The target is a nuclear transport factor 2 family protein from Streptomyces, and the binder is a 92-residue helical minibinder. The site poses a mixed chemical problem. F64, L89, L99, A119 and P121 offer a greasy surface that rewards close nonpolar packing, but acidic residues surround it: D55, D58 and D62 on one side, D93, D103 and D124 on others. A binder must bury nonpolar side chains in the middle while giving the acids suitable partners at the edges. No experiment was performed: the structures, and every effect on binding described here, are a model's predictions.

Target sequence: MAEKTVQERNKEVVREFVNTLLNDRNPEKASELMGNRYVQHVHGVPDGREAFLKDIHDHFLDAFPNARLEVKRLIAEDDLVVCQAHIVLNAADPNDRGLASFDMFRLEDGGIVEHWVAAQPIPDTDPVNSNTPF

Starting binder sequence: SPKFTKEQVEKLNKLLDEAMELNQKGDDDEKMEETLKELFDMIKDHDDDDAKILKKIRRLMIKMAKNKEPISSLFMLNFVTFFRTYIKKNPE

Predicted complex (target, then binder):
């Protein structure tokens, strides 16, 4: 087997992070994949590991108890990983179309240290094209 | 769950649009509170599981406002998305 590149290892870390954090709903365990600092670009969320963990617990996990995430694609270059995901806010509801998200993470020495996000709700109307948002 | 009339759907969606716009501007906390109060008054008699989630979120927002904590852009987006889904599954 060829050795894994840094990019391949970084993609594995991000996949594990988002699944552990959002699907297993275990922010303490997910935090083991974070580095010694955490820079946040989400408007209204402070920098830092403790602020991130509090925000995710209070404003996502607790607020949307049935939310789930499915990773669609991972792309890595240099120290960055982009994660395309489908987020549903109530997985038990077949009418919950959810959101399409792109989350970008920067890693240092295999630990997540920075995060950006862009997301949008998936419309119910005819997409006009023949495709899902994925 | 109670059904929403076409008039109620239009009003609810306008209030949600306003809440998003107010959050992006961040300059009128009193109008934001009025908007949220009016929005949740329209579902006060709803008691299904999703309405209970929305009402829990309302209590969280009240606590955030009391503590002068901002509503993050991502939290607002998720809230509005959830509420619009709730409106759509309860049409007349």
């Amino acid at each position: 087997m060829a050795e894994k590149t840094v990019q391949e290892r970084n993609k594995e870390v991000v996949r594990e992070f988002v699944n552990t954090l959002l699907n297993d709903r275990n922010p303490e365990k997910a935090s083991e994949l974070m580095g010694n600092r955490y820079v946040q670009h989400v408007h209204g969320v402070p920098d830092g590991r403790e602020a991130f963990l509090k925000d995710i617990h209070d404003h996502f996990l607790d607020a949307f108890p049935n939310a789930r995430l499915e990773v669609k694609r991972l792309i890595a270059e240099d120290d960055l990983v982009v994660c395309q995901a489908h987020i549903v806010l109530n997985a038990a509801d077949p009418n919950d179309r959810g959101l399409a998200s792109f989350d970008m993470f920067r890693l240092e020495d295999g630990g997540i240290v920075e995060h950006w996000v862009a997301a949008q709700p998936i419309p119910d109307t005819d997409p006009v094209n023949s495709n899902t948002p994925f | 769950s109670p059904k929403f009339t076409k008039e109620q759907v239009e009003k609810l969606n306008k209030l949600l649009d306003e809440a998003m716009e107010l959050n992006q501007k961040g300059d009128d906390d009193e109008k934001m509170e009025e908007t949220l109060k009016e929005l949740f008054d329209m579902i006060k008699d709803h008691d299904d599981d999703d309405a209970k989630i929305l009402k829990k979120i309302r209590r969280l927002m009240i606590k955030m406002a009391k503590n002068k904590e901002p509503i993050s852009s991502l939290f607002m987006l998720n809230f509005v998305t959830f509420f619009r889904t709730y409106i759509k599954k309860n049409p007349e």

In the starting model, two binder helices and the loop between them covered the site. On helix 3, I53, I57, L60 and M64 lay against P65, F64 and H59, while K56 paired with D62. On helix 4, F75, L77, N78, T81 and F82 covered the nonpolar center, and K88 and K89 paired with D124 and D93. This design was the first lead.

**Trial 1: I53->Q/L77->F/K88->F/K89->T**

This quadruple mutant was predicted to be severely damaging, and the starting design remained the current lead. In the lead, binder I53 packed against P65, L77 filled a pocket lined by L99, A119 and P121, and K88 and K89 formed salt bridges with D124 and D93. In the mutant, Q53 kept P65 and hydrogen-bonded to the backbone of D62 and A63, and F77 stayed in its pocket while also reaching Q120. F88 had only marginal contact with D124, and T89 kept a hydrogen bond to D93 but no charge pairing. The loss of two positive charges facing acids probably contributed, though the four substitutions cannot be separated.

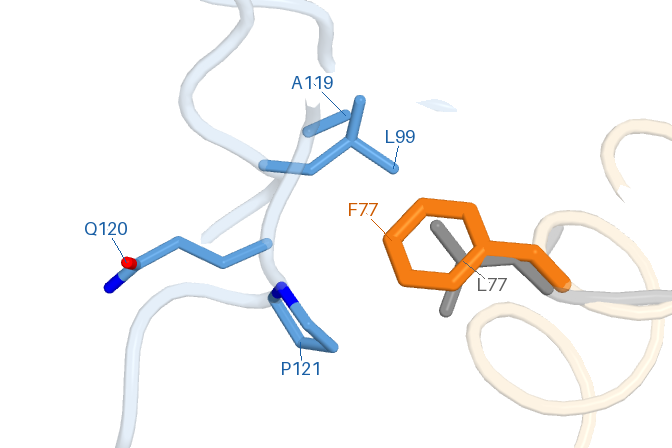
Close-up of L77->F, with the old side chain gray, the new one orange and target residues L99, A119, Q120 and P121 blue. Dashes in these pictures mark polar contacts in a single prediction; the discussion ignores those that don't recur across predictions.

**Trial 2: F82->L**

Computed binding went up with this substitution, and the mutant became the current lead. Position 82, on helix 4, faced target residues F64 and L89 before and after the change, so a smaller nonpolar side chain kept the same two partners. The neighboring K89 lost its modelled salt bridge with D93, which would not by itself suggest a gain. The contacts therefore do not explain the improvement.

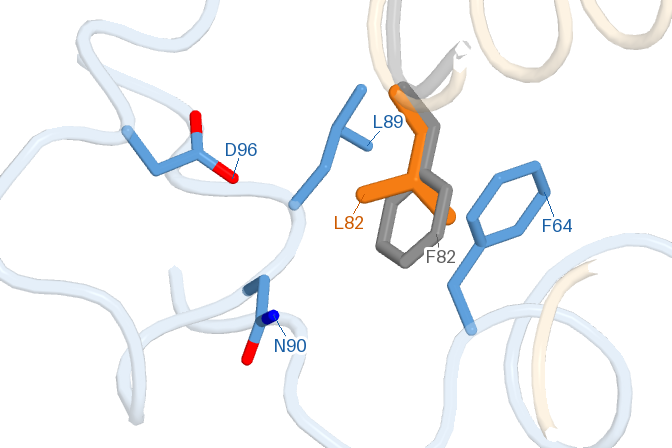
Close-up of F82->L, with target residues F64, L89, N90 and D96.

**Trial 3: F75->Y**

Computed binding went down for this mutant, so the lead with L82 was retained. F75 sat at the start of helix 4, against target residues H59 and F64. Y75 held both and added A63, and K89 regained its salt bridge with D93, but L60 lost its packing on H59. The tyrosine hydroxyl gained no hydrogen bond in the model, so the likely cost was a polar group placed in a largely nonpolar contact without a partner.

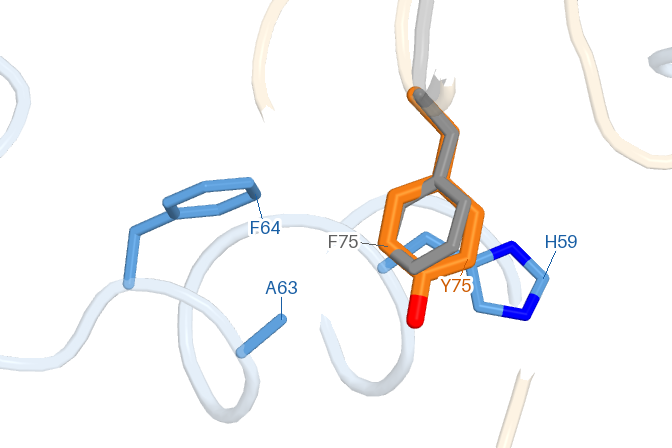
Close-up of F75->Y, with target residues H59, A63 and F64.

**Trial 4: M64->E**

The substitution was predicted to be tolerated, with computed binding about level, and the current lead did not change. M64, near the end of helix 3, packed on H59 of the target. E64 still packed there and added a hydrogen bond to H59, but it also brought a negative charge close to D58. A plausible reading is that the new polar contact and the like-charge proximity roughly offset each other.

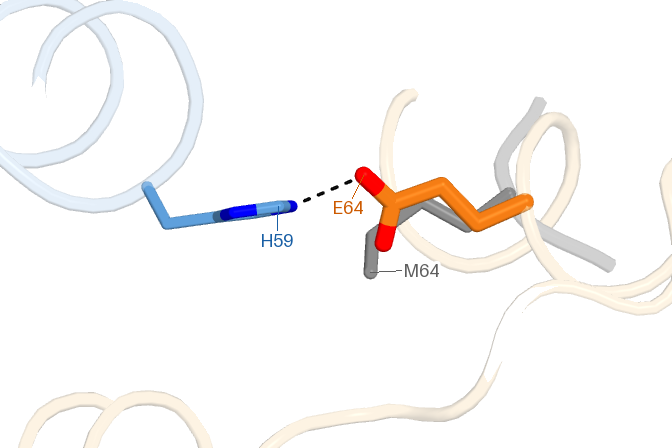
Close-up of M64->E, with target residue H59.

**Trial 5: I57->S/M64->R/E69->R/K89->R**

Computed binding went down for this combination, and the lead stood. I57 had packed on A63 and F64, whereas S57 only grazed A63. R64 made slight contact with G44 and H59 in place of methionine's packing on H59, and R69 had no lasting target contact. R89, by contrast, packed on D93 and formed a salt bridge with it, where K89 in the lead had only brushed that residue. Lost nonpolar packing at position 57 may have outweighed the stronger charge pairing at 89, but no substitution was tested alone here.

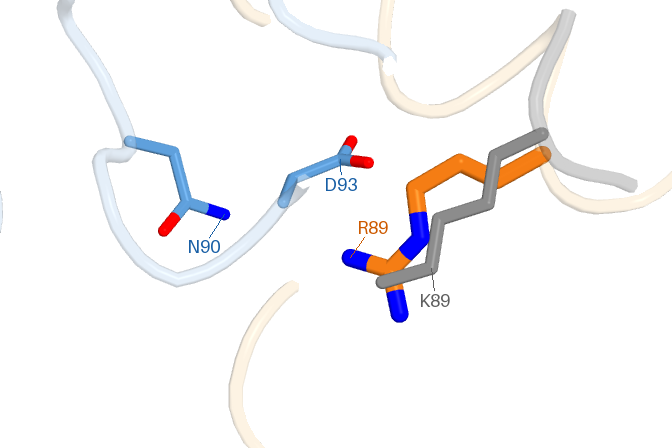
Close-up of K89->R, with target residues N90 and D93.

**Trial 6: L60->F**

This single substitution was predicted to be severely damaging, and the current lead was kept. L60, on helix 3, packed on H59 of the target. The larger F60 left H59 and lay against D62 and A63, while P70 in the binder's loop lost its contact with G44. K89 did gain a salt bridge with D93. The drop probably reflects a bulky nonpolar ring set beside an acidic residue that it could not satisfy.

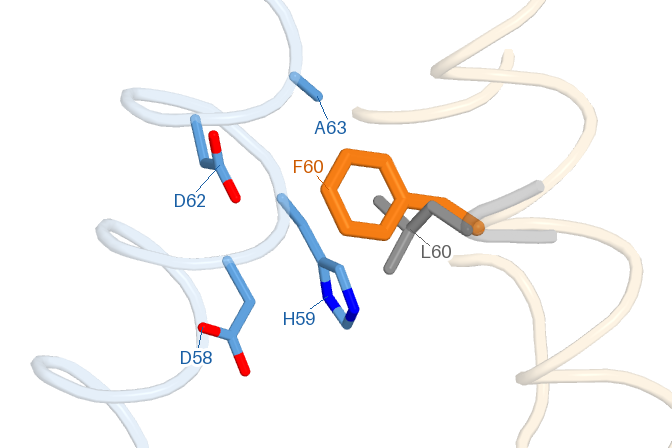
Close-up of L60->F, with target residues D58, H59, D62 and A63.

**Trial 7: H46->F**

Computed binding went down for this mutant as well, leaving the lead in place. Position 46 lies in a binder loop away from the site, and neither histidine nor phenylalanine had a lasting target contact. Elsewhere, K56 gained a hydrogen bond to the backbone of D62 and K89 a salt bridge with D93, both apparently favorable. The interface contacts thus offer no explanation for the loss.

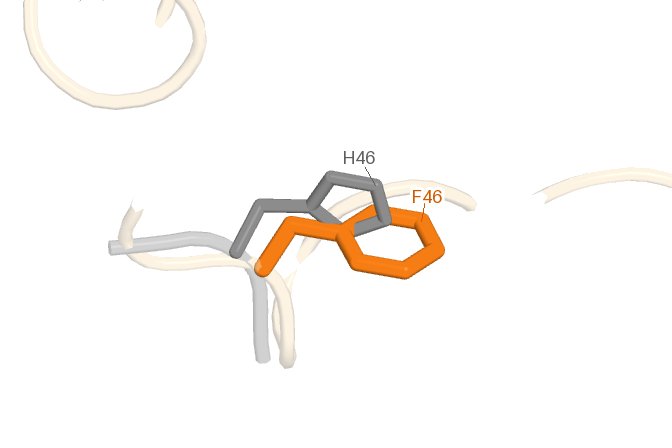
Close-up of H46->F, where no target residue is near enough to be drawn.

**Trial 8: K88->F**

The substitution was predicted to be damaging, and the current lead was unchanged. K88, toward the end of helix 4, packed on target residue D124 and formed a salt bridge with it. F88 still packed on D124 but could not pair with its charge, and a new contact between T81 and G98 did not make up the difference. Loss of the opposite-charge pairing is the likeliest reason.

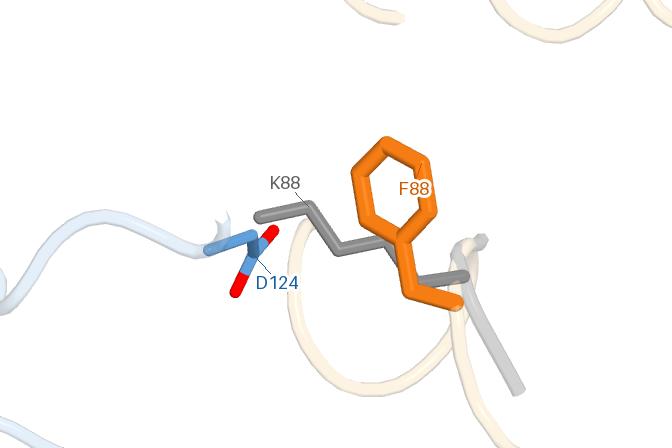
Close-up of K88->F, with target residue D124.

**Trial 9: L60->Y**

Computed binding held about level, so this mutant did not displace the lead. Y60 kept the contact with H59 that leucine had made, spread onto D58, D62 and A63, and hydrogen-bonded to D62. Phenylalanine at the same position had no such hydrogen bond. The hydroxyl group may therefore be what made an aromatic ring acceptable beside these acids.

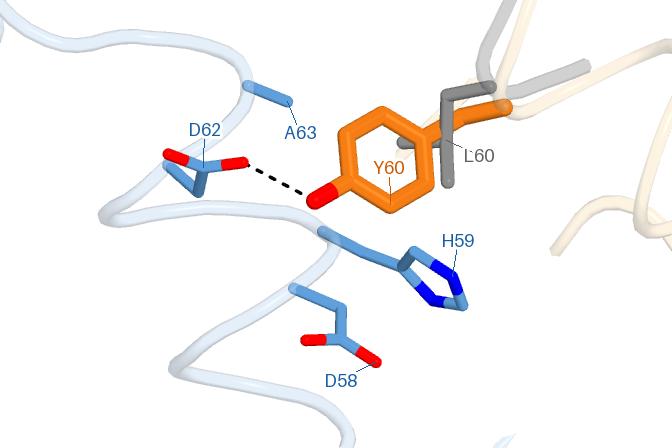
Close-up of L60->Y, with target residues D58, H59, D62 and A63.

**Trial 10: E69->S**

This mutant was predicted to be severely damaging, and the lead was retained. E69, in the loop between helices 3 and 4, had touched H59 of the target only lightly. For S69, the model did not settle on a reliable bound arrangement, so there were no new contacts to interpret. The slight contact made by E69 does not account for so large a drop.

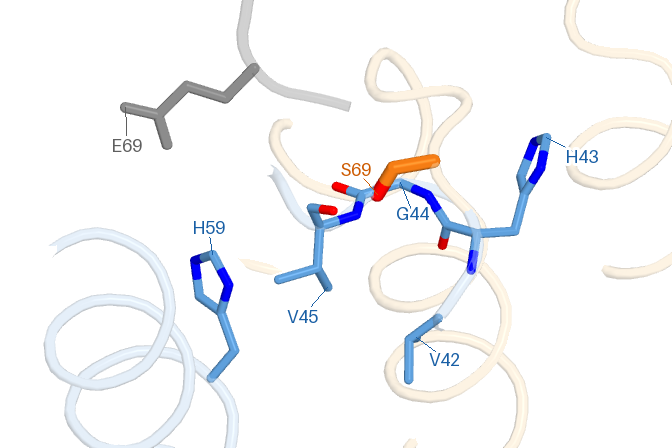
Close-up of E69->S laid onto the earlier design's pose, with target residues V42, H43, G44, V45 and H59.

**Trial 11: F75->M**

Computed binding went down, and the current lead remained. F75 had packed on both H59 and F64 of the target, but M75 kept only H59. The mutant also lost the packing of L60 on H59 and of P70 on G44, although K89 gained a salt bridge with D93. Methionine is nonpolar but has no aromatic ring, and it probably covered F64 less well than phenylalanine did.

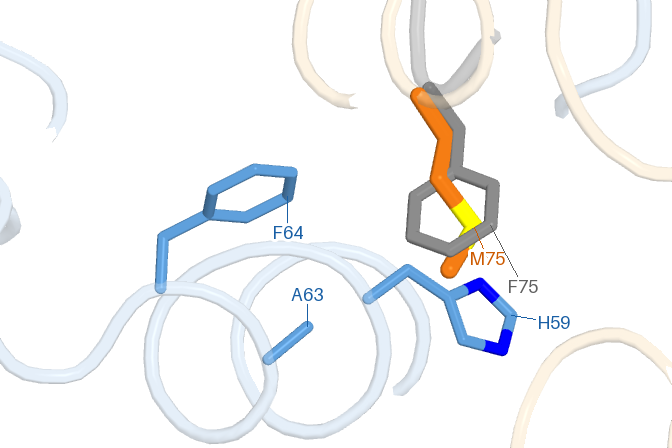
Close-up of F75->M, with target residues H59, A63 and F64.

**Trial 12: E30->K/R58->S/L74->R/L82->F**

Computed binding went up for this combination, which became the new lead. It restored the original phenylalanine at position 82, where F82 packed on F64, L89 and N90. L74 had only skimmed V42 and V117, whereas R74 hydrogen-bonded to S101 and formed a salt bridge with D103. Positions 30 and 58 had no lasting target contact before or after. K89 also gained packing and a salt bridge with D93, while L60, P70 and T85 each lost a contact. The new charge pairing at D103 is a reasonable candidate for the gain, but the set was not separated.

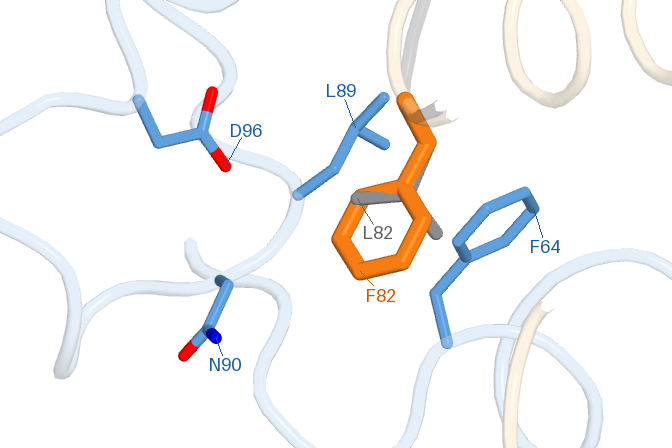
Close-up of L82->F, with target residues F64, L89, N90 and D96.

**Trial 13: S72->N**

The substitution was predicted to be tolerated, with no clear change from the lead carrying R74, which was kept. S72, in the binder's loop, packed on G44 of the target. N72 gave up that contact, packed on V45 instead and hydrogen-bonded to D55. One modest set of contacts appears to have replaced another.

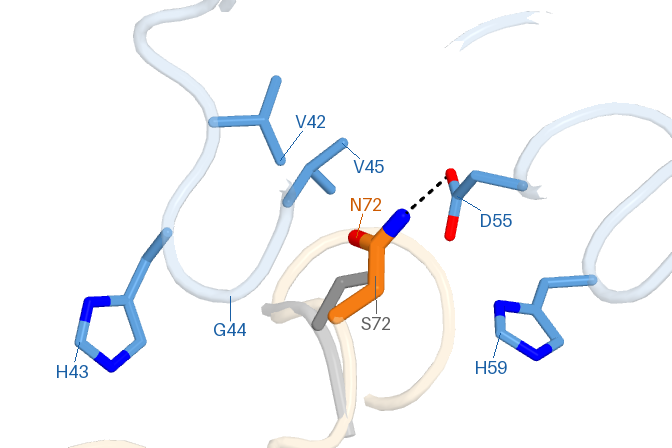
Close-up of S72->N, with target residues V42, H43, G44, V45, D55 and H59.

**Trial 14: D50->Q/P70->R/R74->E/F75->Y**

This combination was predicted to be severely damaging, and the lead was unchanged. Q50 lost the hydrogen bond that D50 made to N90, though it also removed a negative charge from near D93. R70 touched G44 only lightly, as P70 had. E74 packed on V42 and V117 but lost the arginine's links to S101 and D103, and Y75 kept H59 while losing A63 and F64. Reversing the charge at position 74 near an acidic residue probably hurt, but its share cannot be isolated.

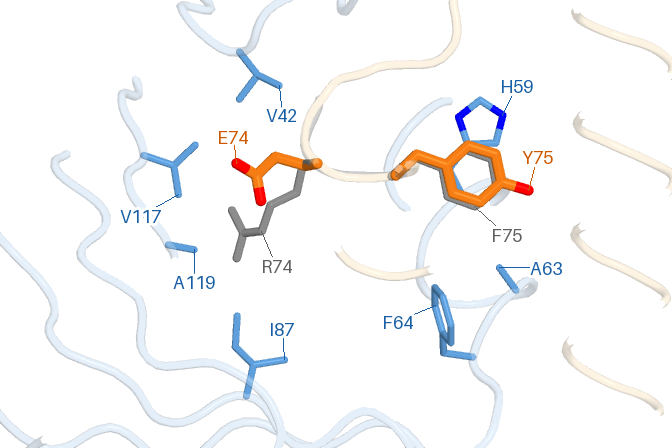
Close-up of R74->E and F75->Y, with target residues V42, H59, A63, F64, I87, V117 and A119.

**Trial 15: L60->F/L77->I/F79->Y/K89->Q**

Computed binding fell sharply, and the current lead was retained. F60 packed on D58 and H59, which leucine had only grazed. I77 kept L99 and P121 but exchanged A119 for Q120, and position 79 made slight contact with F64 either way. Q89 hydrogen-bonded to D93 but lost the lysine's salt bridge and its packing on D93 and N95. The missing positive charge at position 89 may have contributed, alongside three other untested changes.

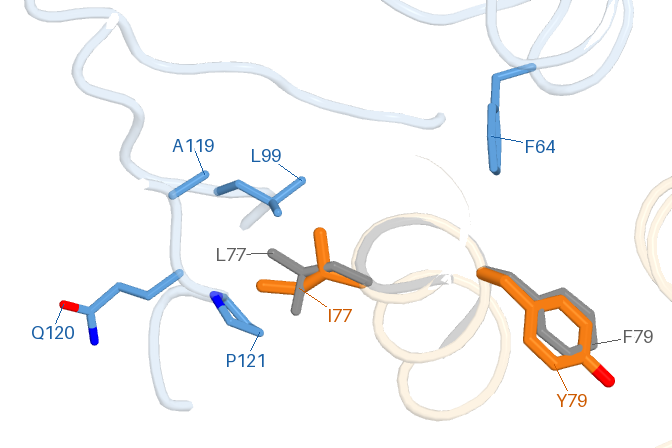
Close-up of L77->I and F79->Y, with target residues F64, L99, A119, Q120 and P121.

**Trial 16: K56->E/F75->A/F79->L/K88->Q**

This mutant was predicted to be severely damaging, and the lead stood. K56 had formed a salt bridge with D62, whereas E56 had no lasting target contact. A75 kept H59 but lost A63 and F64. L79 grazed F64 just as phenylalanine had, and Q88 held D124 by packing and a hydrogen bond, without the charge pairing. Lost aromatic bulk and lost positive charge are both plausible causes, and the combination does not rank them.

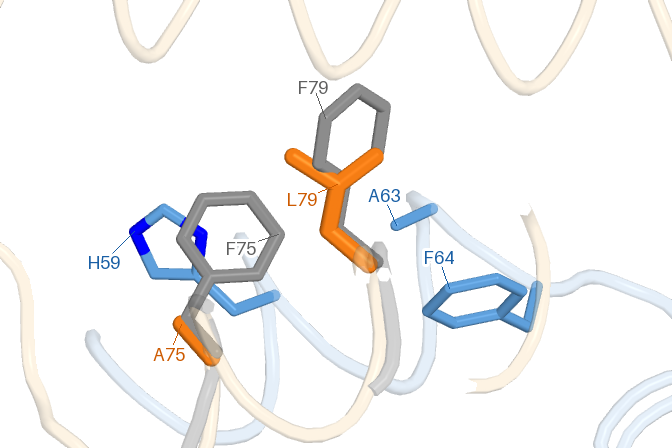
Close-up of F75->A and F79->L, with target residues H59, A63 and F64.

**Trial 17: M64->E**

Retested in the newer lead, this substitution was again predicted to be tolerated, with computed binding about level, so the lead was kept. M64 had packed on H59, and E64 hydrogen-bonded to it instead. Around it, P70 gained packing on G44 as S72 lost it, and the S73 side chain hydrogen-bonded to the backbone of H43. A polar contact with histidine seems to have served about as well as nonpolar packing.

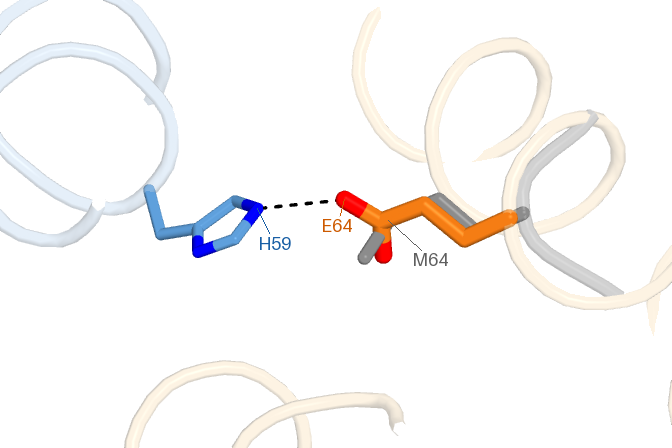
Close-up of M64->E, with target residue H59.

**The best design and what the site favors**

The overall best design was the mutant from trial 12, predicted to bind better than the start. It differs from the starting sequence by E30->K/R58->S/L74->R, with phenylalanine at position 82.

Final binder sequence: SPKFTKEQVEKLNKLLDEAMELNQKGDDDKKMEETLKELFDMIKDHDDDDAKILKKISRLMIKMAKNKEPISSRFMLNFVTFFRTYIKKNPE

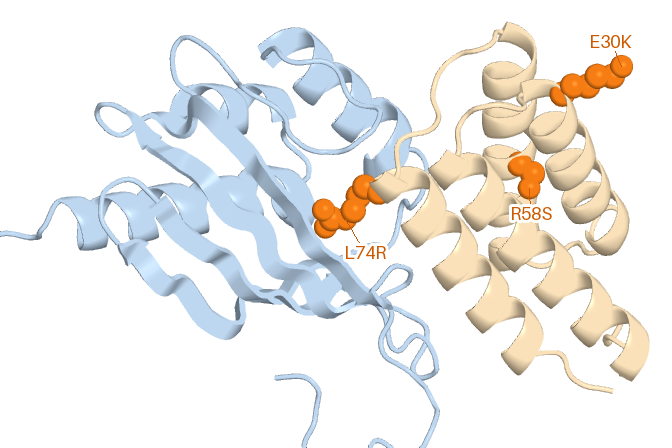
The whole final complex, with the target pale blue, the binder pale orange and the side chains that differ from the start shown as orange spheres.

The predictions favor a nonpolar core bordered by positive charge. At position 75, phenylalanine against H59, A63 and F64 was preferred: tyrosine and methionine each lowered computed binding alone, and alanine appeared only in a damaging combination. L77 fills the pocket at L99, A119 and P121; its replacements were tested only within damaging sets, so its exact preference is unsettled. Position 82 needs a nonpolar side chain over F64 and L89, but the choice between leucine and phenylalanine remains open.

At the acidic edge, K88 facing D124 has the clearest support, since phenylalanine there was damaging alone. Lysines at 56 and 89, facing D62 and D93, and arginine at 74, facing D103, fit the same logic, but the evidence for them comes from combinations.

Near H59, position 64 accepts methionine or glutamate, and position 60 accepts leucine or tyrosine but not phenylalanine. Position 72 accepts serine or asparagine. The predictions advise against removing positive charge opposite the acids or placing a ring beside them without a polar group. They also favor keeping H46 and E69, although the contacts do not show why.